A lone tryptophan sits on a helix of the target, a TerB family tellurite resistance protein from Flammeovirga, among aliphatic and charged side chains. The binder is an 84-residue helical minibinder. All structures and binding effects here come from prediction, with none measured in a laboratory.

Target sequence: MLFEKNEKKAVVKVVNDMMLSDGVIDVQEVVYLSLLKKKFKFDDKFIEESKKLTTSDSVSILKGMPDQKKEWVMKILFEMANVDNDFDANEKILLENIRVLIDYKG

Starting binder: SSEEARREFAEDYLDFLVEGVEVLQELVGKLDAKGLLKAAKNLKRILRNFKKEYPMSKNDKKKYKKAMKELDDLIKELEKMIAQ

Co-folded model of the target and the binder:
């Protein structure tokens, strides 16, 4: 499954926002960013560029994706939030908001 | 078909998860060992959930088994480092 450059930026932005939602960045979050680096073949400069997107811009890009790409993104975000089967209430709310805003029904 | 689309999604997602083992291996000695142990156990849980939720081809099952073995070995290594 091939992501467009703007889609990759939107994914990185949303992943980064999810990491900050609990107020703690830990090793797990570094692992997920490293894994995205391998999948999307980007560097730290690309991460900083992605952070410059607004939430609204990122949501608009993700909303325009086919359902398979939306499902992939939602799976990644869910597994980030569900560390040790401990799914924080703030992350549950954020994940559900993202699902609705990007028009993913699955 | 919808079934074919789900198999293709599953293969791509499994490839992503399996690469997570390599990422963890590369980070040993670079990040906190307790944090890496937690991340390794979490990836193992994610892979077990993948097996329950998605169809796997014969090749996918091989990738899964290899990844789980490497992850078990990594967990043992990290536990030894922490115990020092």

Each candidate makes substitutions in the binder and is compared with the reference, the best design so far.

Q: Could p.Glu22Arg + p.Leu31Val boost the binder's affinity for the target?

A: No, predicted binding stays level. On helix 1, Arg22 gives up glutamate's salt bridge to target Lys38, but binder Glu19 forms one instead, perhaps compensating. In the loop, the shorter Val31 keeps target Val27 and loses Val30. The starting design remains the reference.

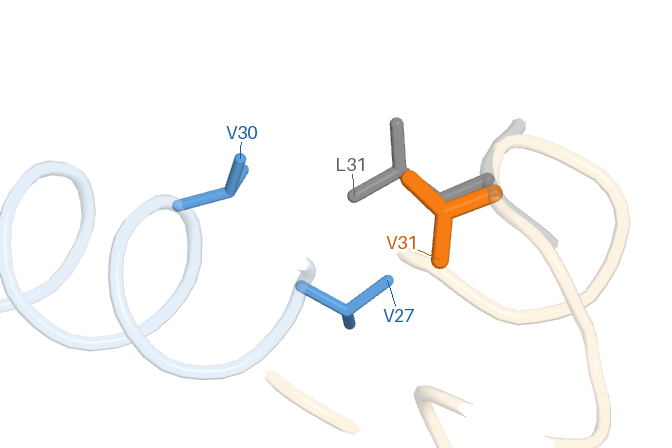
Binder p.Leu31Val beside target Val27 and Val30, with the old side chain gray, the new one orange and target residues blue. Dashes in these pictures mark polar contacts in a single prediction; some don't hold up in repeat predictions, and the text doesn't count them.

Q: Is binding worse or better with p.Val23Ala + p.Leu36Glu?

A: Much worse, by prediction. Val23 on helix 1 rests against target Ser34, Leu35 and Lys38; alanine reaches only Ser34. On helix 2, Glu36 hardly meets target Val27, which leucine covered, and binder Leu24 also loses target Val31. Stripping nonpolar cover probably costs, though the blame cannot be divided.

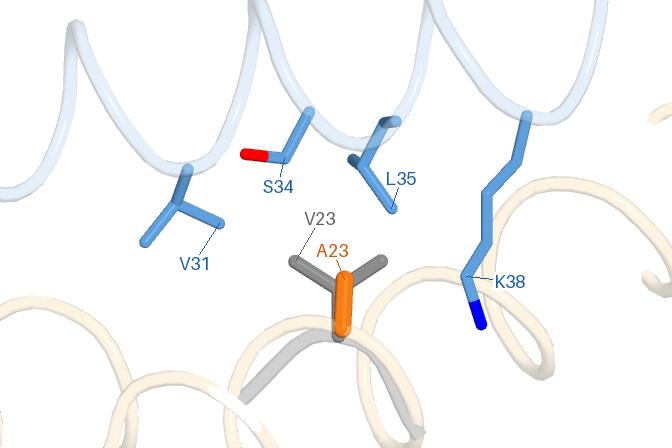
Binder p.Val23Ala near target Val31, Ser34, Leu35 and Lys38.

Q: Does p.Phe9Gln make the binder hold the target better?

A: No, it is predicted to bind worse. Phe9 on helix 1 lies against target Met1, Glu71 and Trp72. Glutamine touches target Gln68 and hydrogen-bonds to Glu71, apparently a poor trade for an aromatic ring against the tryptophan.

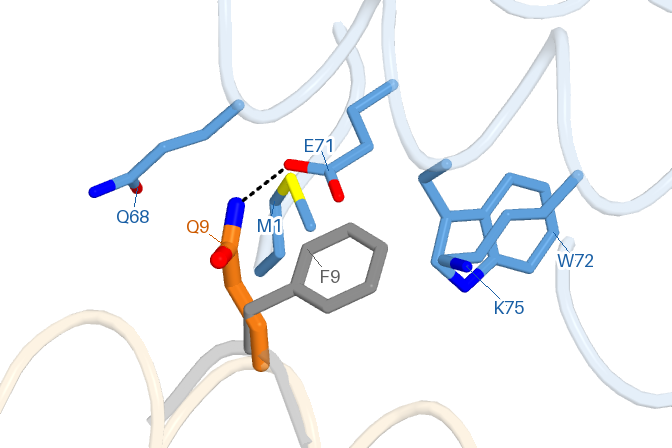
Binder p.Phe9Gln near target Met1, Gln68, Glu71, Trp72 and Lys75.

Q: Could p.Ala39Leu strengthen binding?

A: Yes, predicted binding improves. Ala39 on helix 2 meets only target Gln28, whereas leucine also reaches Val27, Val31 and Val83, probably filling a hydrophobic gap. Target Glu79 loses its salt bridge with binder Arg45 but gains a hydrogen bond from binder Tyr13. This candidate becomes the reference.

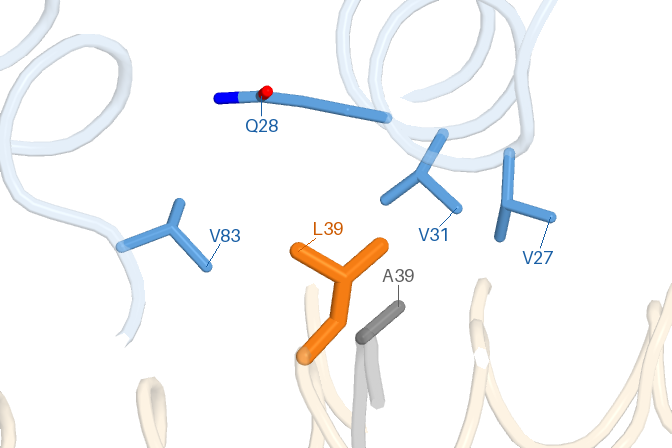
Binder p.Ala39Leu among target Val27, Gln28, Val31 and Val83.

Q: Is binding worse or better with p.Phe9Ala + p.Phe16Ala?

A: Far worse, in the model. In the reference, both helix 1 rings flank target Trp72, with Phe9 also against target Glu71 and Lys75, and Phe16 against target Leu35, Lys39 and Ile76. With alanines, the binder cannot be placed reliably, suggesting that the rings together anchor it.

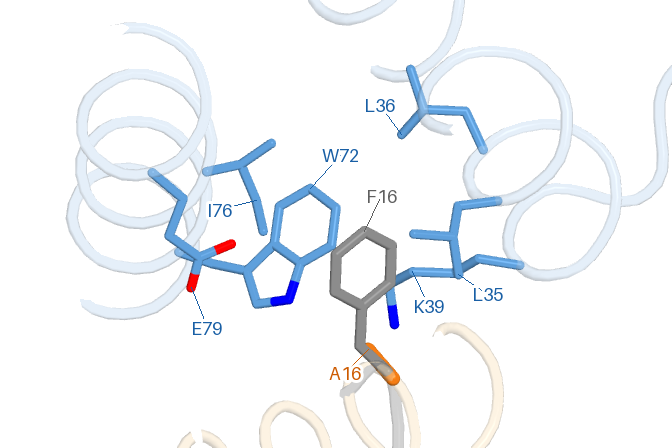
Binder p.Phe16Ala, laid onto the earlier design's pose, near target Leu35, Lys39, Trp72 and Ile76.

Q: Does p.Asp12Glu + p.Leu39Val make the binder grip better?

A: No, predicted binding falls sharply. On helix 1, the longer Glu12 leaves aspartate's salt bridge with target Lys39 for a hydrogen bond to the target's Met1 backbone. Val39 keeps leucine's other partners but falls short of target Val83. Binder Ala5, Val23 and Leu27 also lose contacts, and either substitution could be responsible.

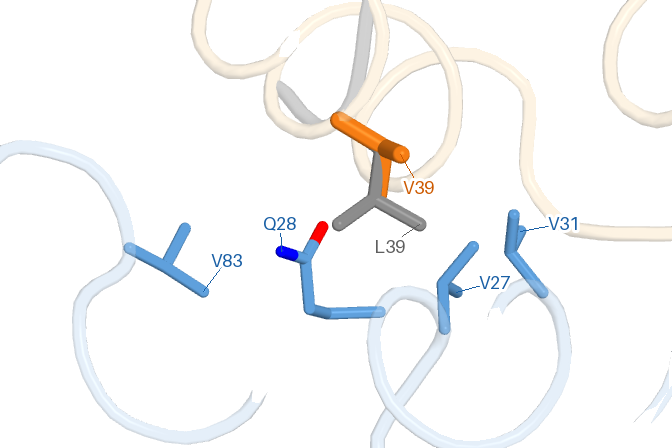
Binder p.Leu39Val among target Val27, Gln28, Val31 and Val83.

Q: Could p.Asn42His raise affinity?

A: No, affinity is expected to stay level. Histidine on helix 2 keeps asparagine's contact with target Val83 and adds a hydrogen bond to the target's Glu79 backbone. That bond may merely replace one with water. The reference keeps Asn42.

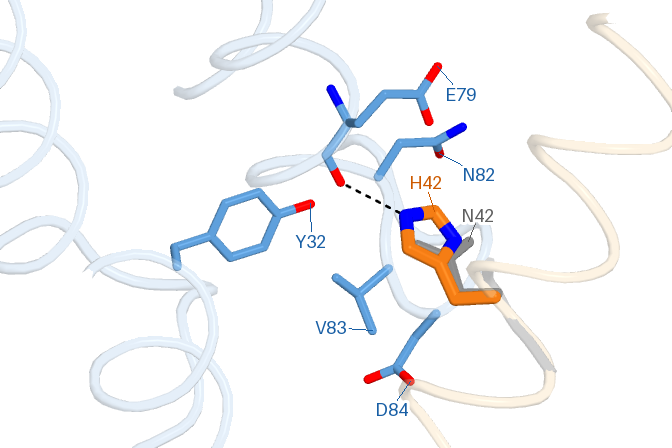
Binder p.Asn42His near target Tyr32, Glu79 and Val83.

Q: Is binding worse or better with p.Tyr13Val + p.Leu24Met?

A: Worse, as modelled. Tyr13 on helix 1 lies against target Lys75 and hydrogen-bonds to Glu79, while valine only grazes target Trp72. Met24, on the same helix, touches target Val31 as leucine does. Binder Asp12, Leu39 and Tyr54 also lose contacts. The missing ring is the likelier cause, but it is not tested alone.

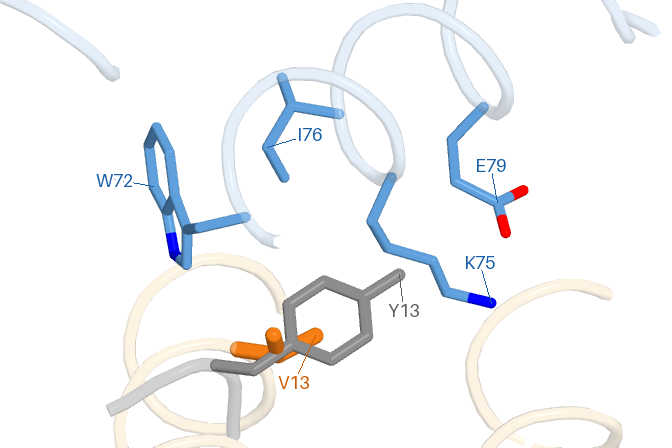
Binder p.Tyr13Val near target Trp72, Lys75, Ile76 and Glu79.

Q: Does p.Asp72Asn make the binder attach better?

A: No, predicted binding is about the same. This position on binder helix 3 makes no lasting target contact as either acid or amide, which probably explains why its charge matters little.

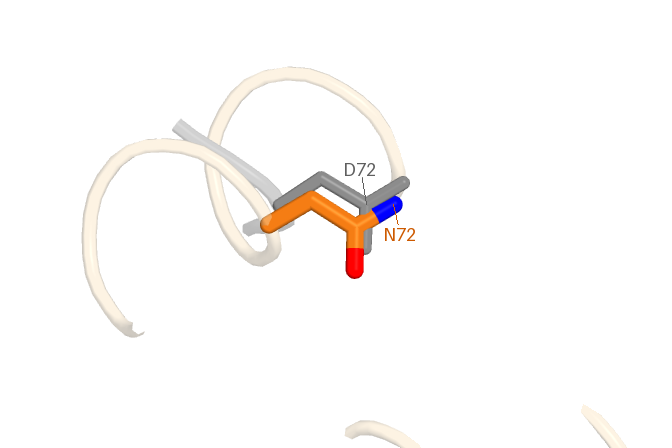
Binder p.Asp72Asn, with no target residue close enough to draw.

Q: Could p.Asn42Thr boost binding?

A: No, it is predicted to reduce binding. Threonine still touches target Val83 and even adds a hydrogen bond to its backbone, so the contacts leave the loss unexplained. One possibility is that a beta-branched residue suits helix 2 poorly here.

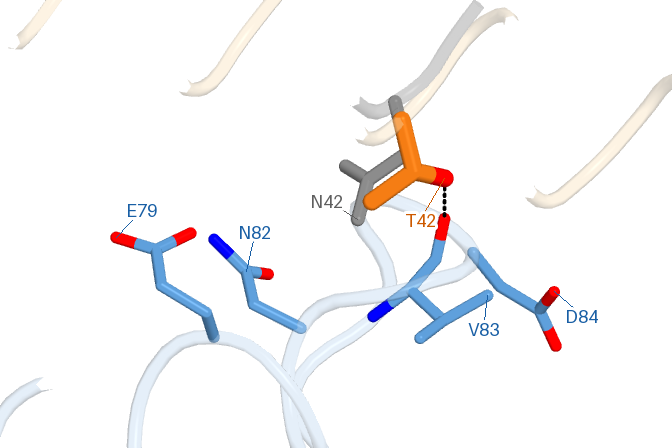
Binder p.Asn42Thr near target Glu79, Asn82, Val83 and Asp84.

Q: Is binding worse or better with p.Asp32Pro + p.Asn42His?

A: Neither; the prediction is essentially unchanged. In the loop, Pro32 settles against target Val27, which aspartate only brushes. His42 again bonds to the target's Glu79 backbone and touches Val83. These added contacts bring no clear benefit, and neither substitution is kept.

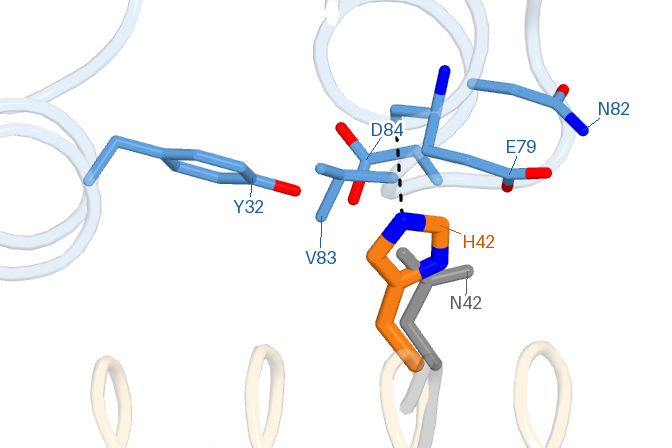
Binder p.Asn42His near target Glu79, Asn82 and Val83.

Q: Does p.Phe16Met + p.Ile46Val make the binder hold on better?

A: No, modelled binding is worse. Met16 retains target Leu35, Trp72 and Ile76 but loses Lys39. Val46 on helix 2 touches target Glu79, as isoleucine does. A flexible chain may fill the hydrophobic patch less well than a ring, though the paired change leaves this uncertain.

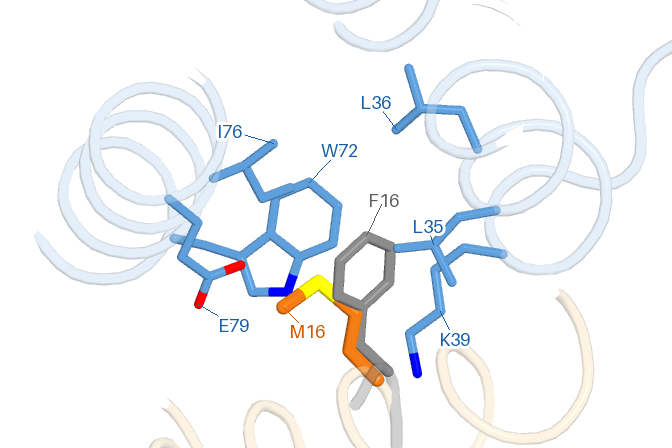
Binder p.Phe16Met near target Leu35, Lys39, Trp72 and Ile76.

Q: Could p.Phe16Asn + p.Glu22Lys increase affinity?

A: No, predicted affinity drops steeply, and no dependable bound arrangement emerges. Glu22 only skims target Lys38 in this reference, whereas Phe16 is central. A small polar amide facing target Leu35, Trp72 and Ile76 is the likelier problem, although Lys22 may also repel the target's lysine.

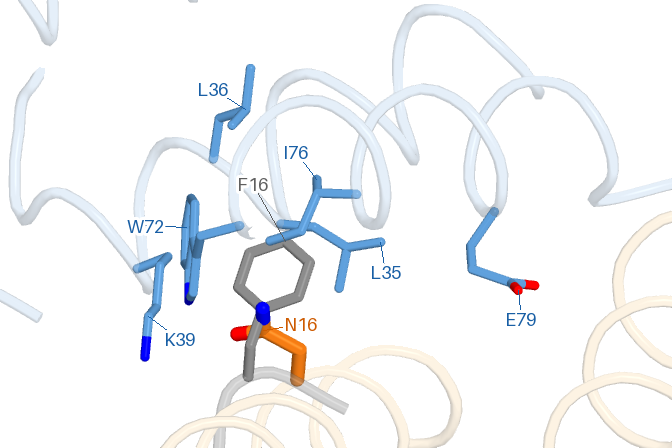
Binder p.Phe16Asn near target Leu35, Leu36, Trp72 and Ile76.

Q: Is binding worse or better with p.Phe9Gln, now alongside Leu39?

A: Much worse, according to the prediction. Gln9 again hydrogen-bonds to target Glu71 but gives up the ring's contacts with Trp72 and Lys75. Binder Ala5 loses its backbone hydrogen bond to target Gln68, and binder Asp12 its salt bridge to target Lys39. The ring seems to steady this whole end of helix 1.

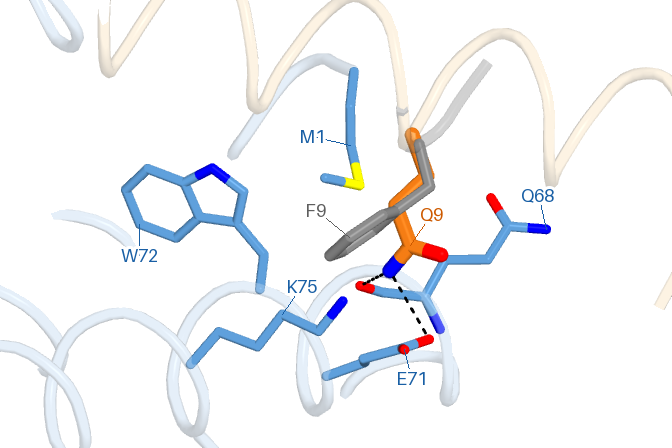
Binder p.Phe9Gln near target Gln68, Glu71, Trp72 and Lys75.

Q: Does p.Glu22Arg + p.Ile46Asp make the binder bind better?

A: No, computed binding stays about the same. Arg22, like glutamate, scarcely reaches target Lys38. Asp46 keeps isoleucine's contact with target Glu79 but brings like charges together, and binder Tyr54 loses its hydrogen bond to target Lys75. The contacts do not explain why this is tolerated. The reference still differs from the start only by Leu39.

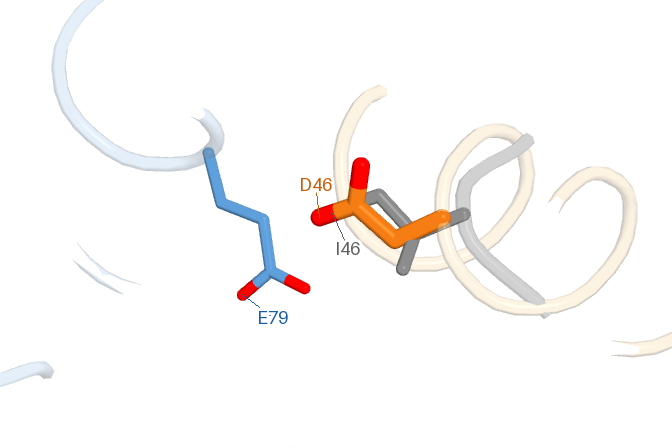
Binder p.Ile46Asp beside target Glu79.

Q: Could p.Leu17Tyr + p.Asn42His enhance binding?

A: Yes, predicted binding improves. Leu17 on helix 1 barely reaches target Glu79; tyrosine lies against target Tyr32, Ile76 and Glu79 and hydrogen-bonds to Tyr32. His42 bonds to target Glu79 and keeps Val83. Binder Phe16 gains target Tyr32, binder Tyr13 trades target Glu79 for Ile76, and binder Glu26 loses its salt bridge to target Lys38. Since His42 alone changes little, Tyr17 probably drives the gain, perhaps with histidine's help. Both are kept in the new reference.

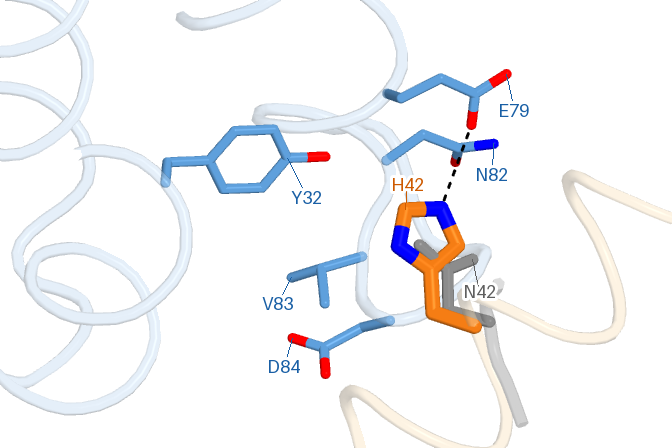
Binder p.Asn42His near target Tyr32, Glu79, Val83 and Asp84.

The best design overall carries p.Leu17Tyr + p.Ala39Leu + p.Asn42His. It is predicted to bind far better than the start, with a confidently modelled interface.

Final binder: SSEEARREFAEDYLDFYVEGVEVLQELVGKLDAKGLLKLAKHLKRILRNFKKEYPMSKNDKKKYKKAMKELDDLIKELEKMIAQ

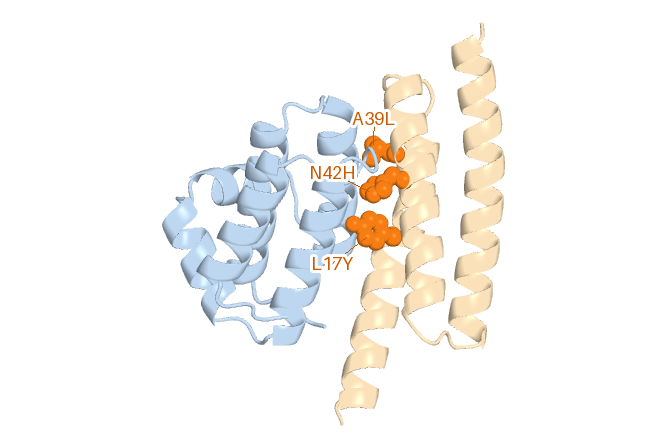
The final complex, with the target pale blue, the binder pale orange and side chains that differ from the start as orange spheres.

For this target, the predictions favor an aromatic face on binder helix 1. Phe9 and Phe16 flank target Trp72, Tyr13 covers target Lys75 and Ile76, and Tyr17 offers target Tyr32 both a ring and a hydrogen bond. They also favor a nonpolar side chain with leucine's reach at binder position 39, spanning target Val27, Val31 and Val83. Binder Val23 and Leu36 appear worth keeping nonpolar, and Asp12 worth keeping for its salt bridge with target Lys39, though that evidence comes from paired substitutions.

Binder position 42 accepts asparagine or histidine but fares worse with threonine, while positions 22, 31, 32, 46 and 72 tolerate some change. The predictions argue against replacing the aromatic rings with small or polar residues, thinning the hydrophobic cover, or counting on an extra hydrogen bond to repay lost packing.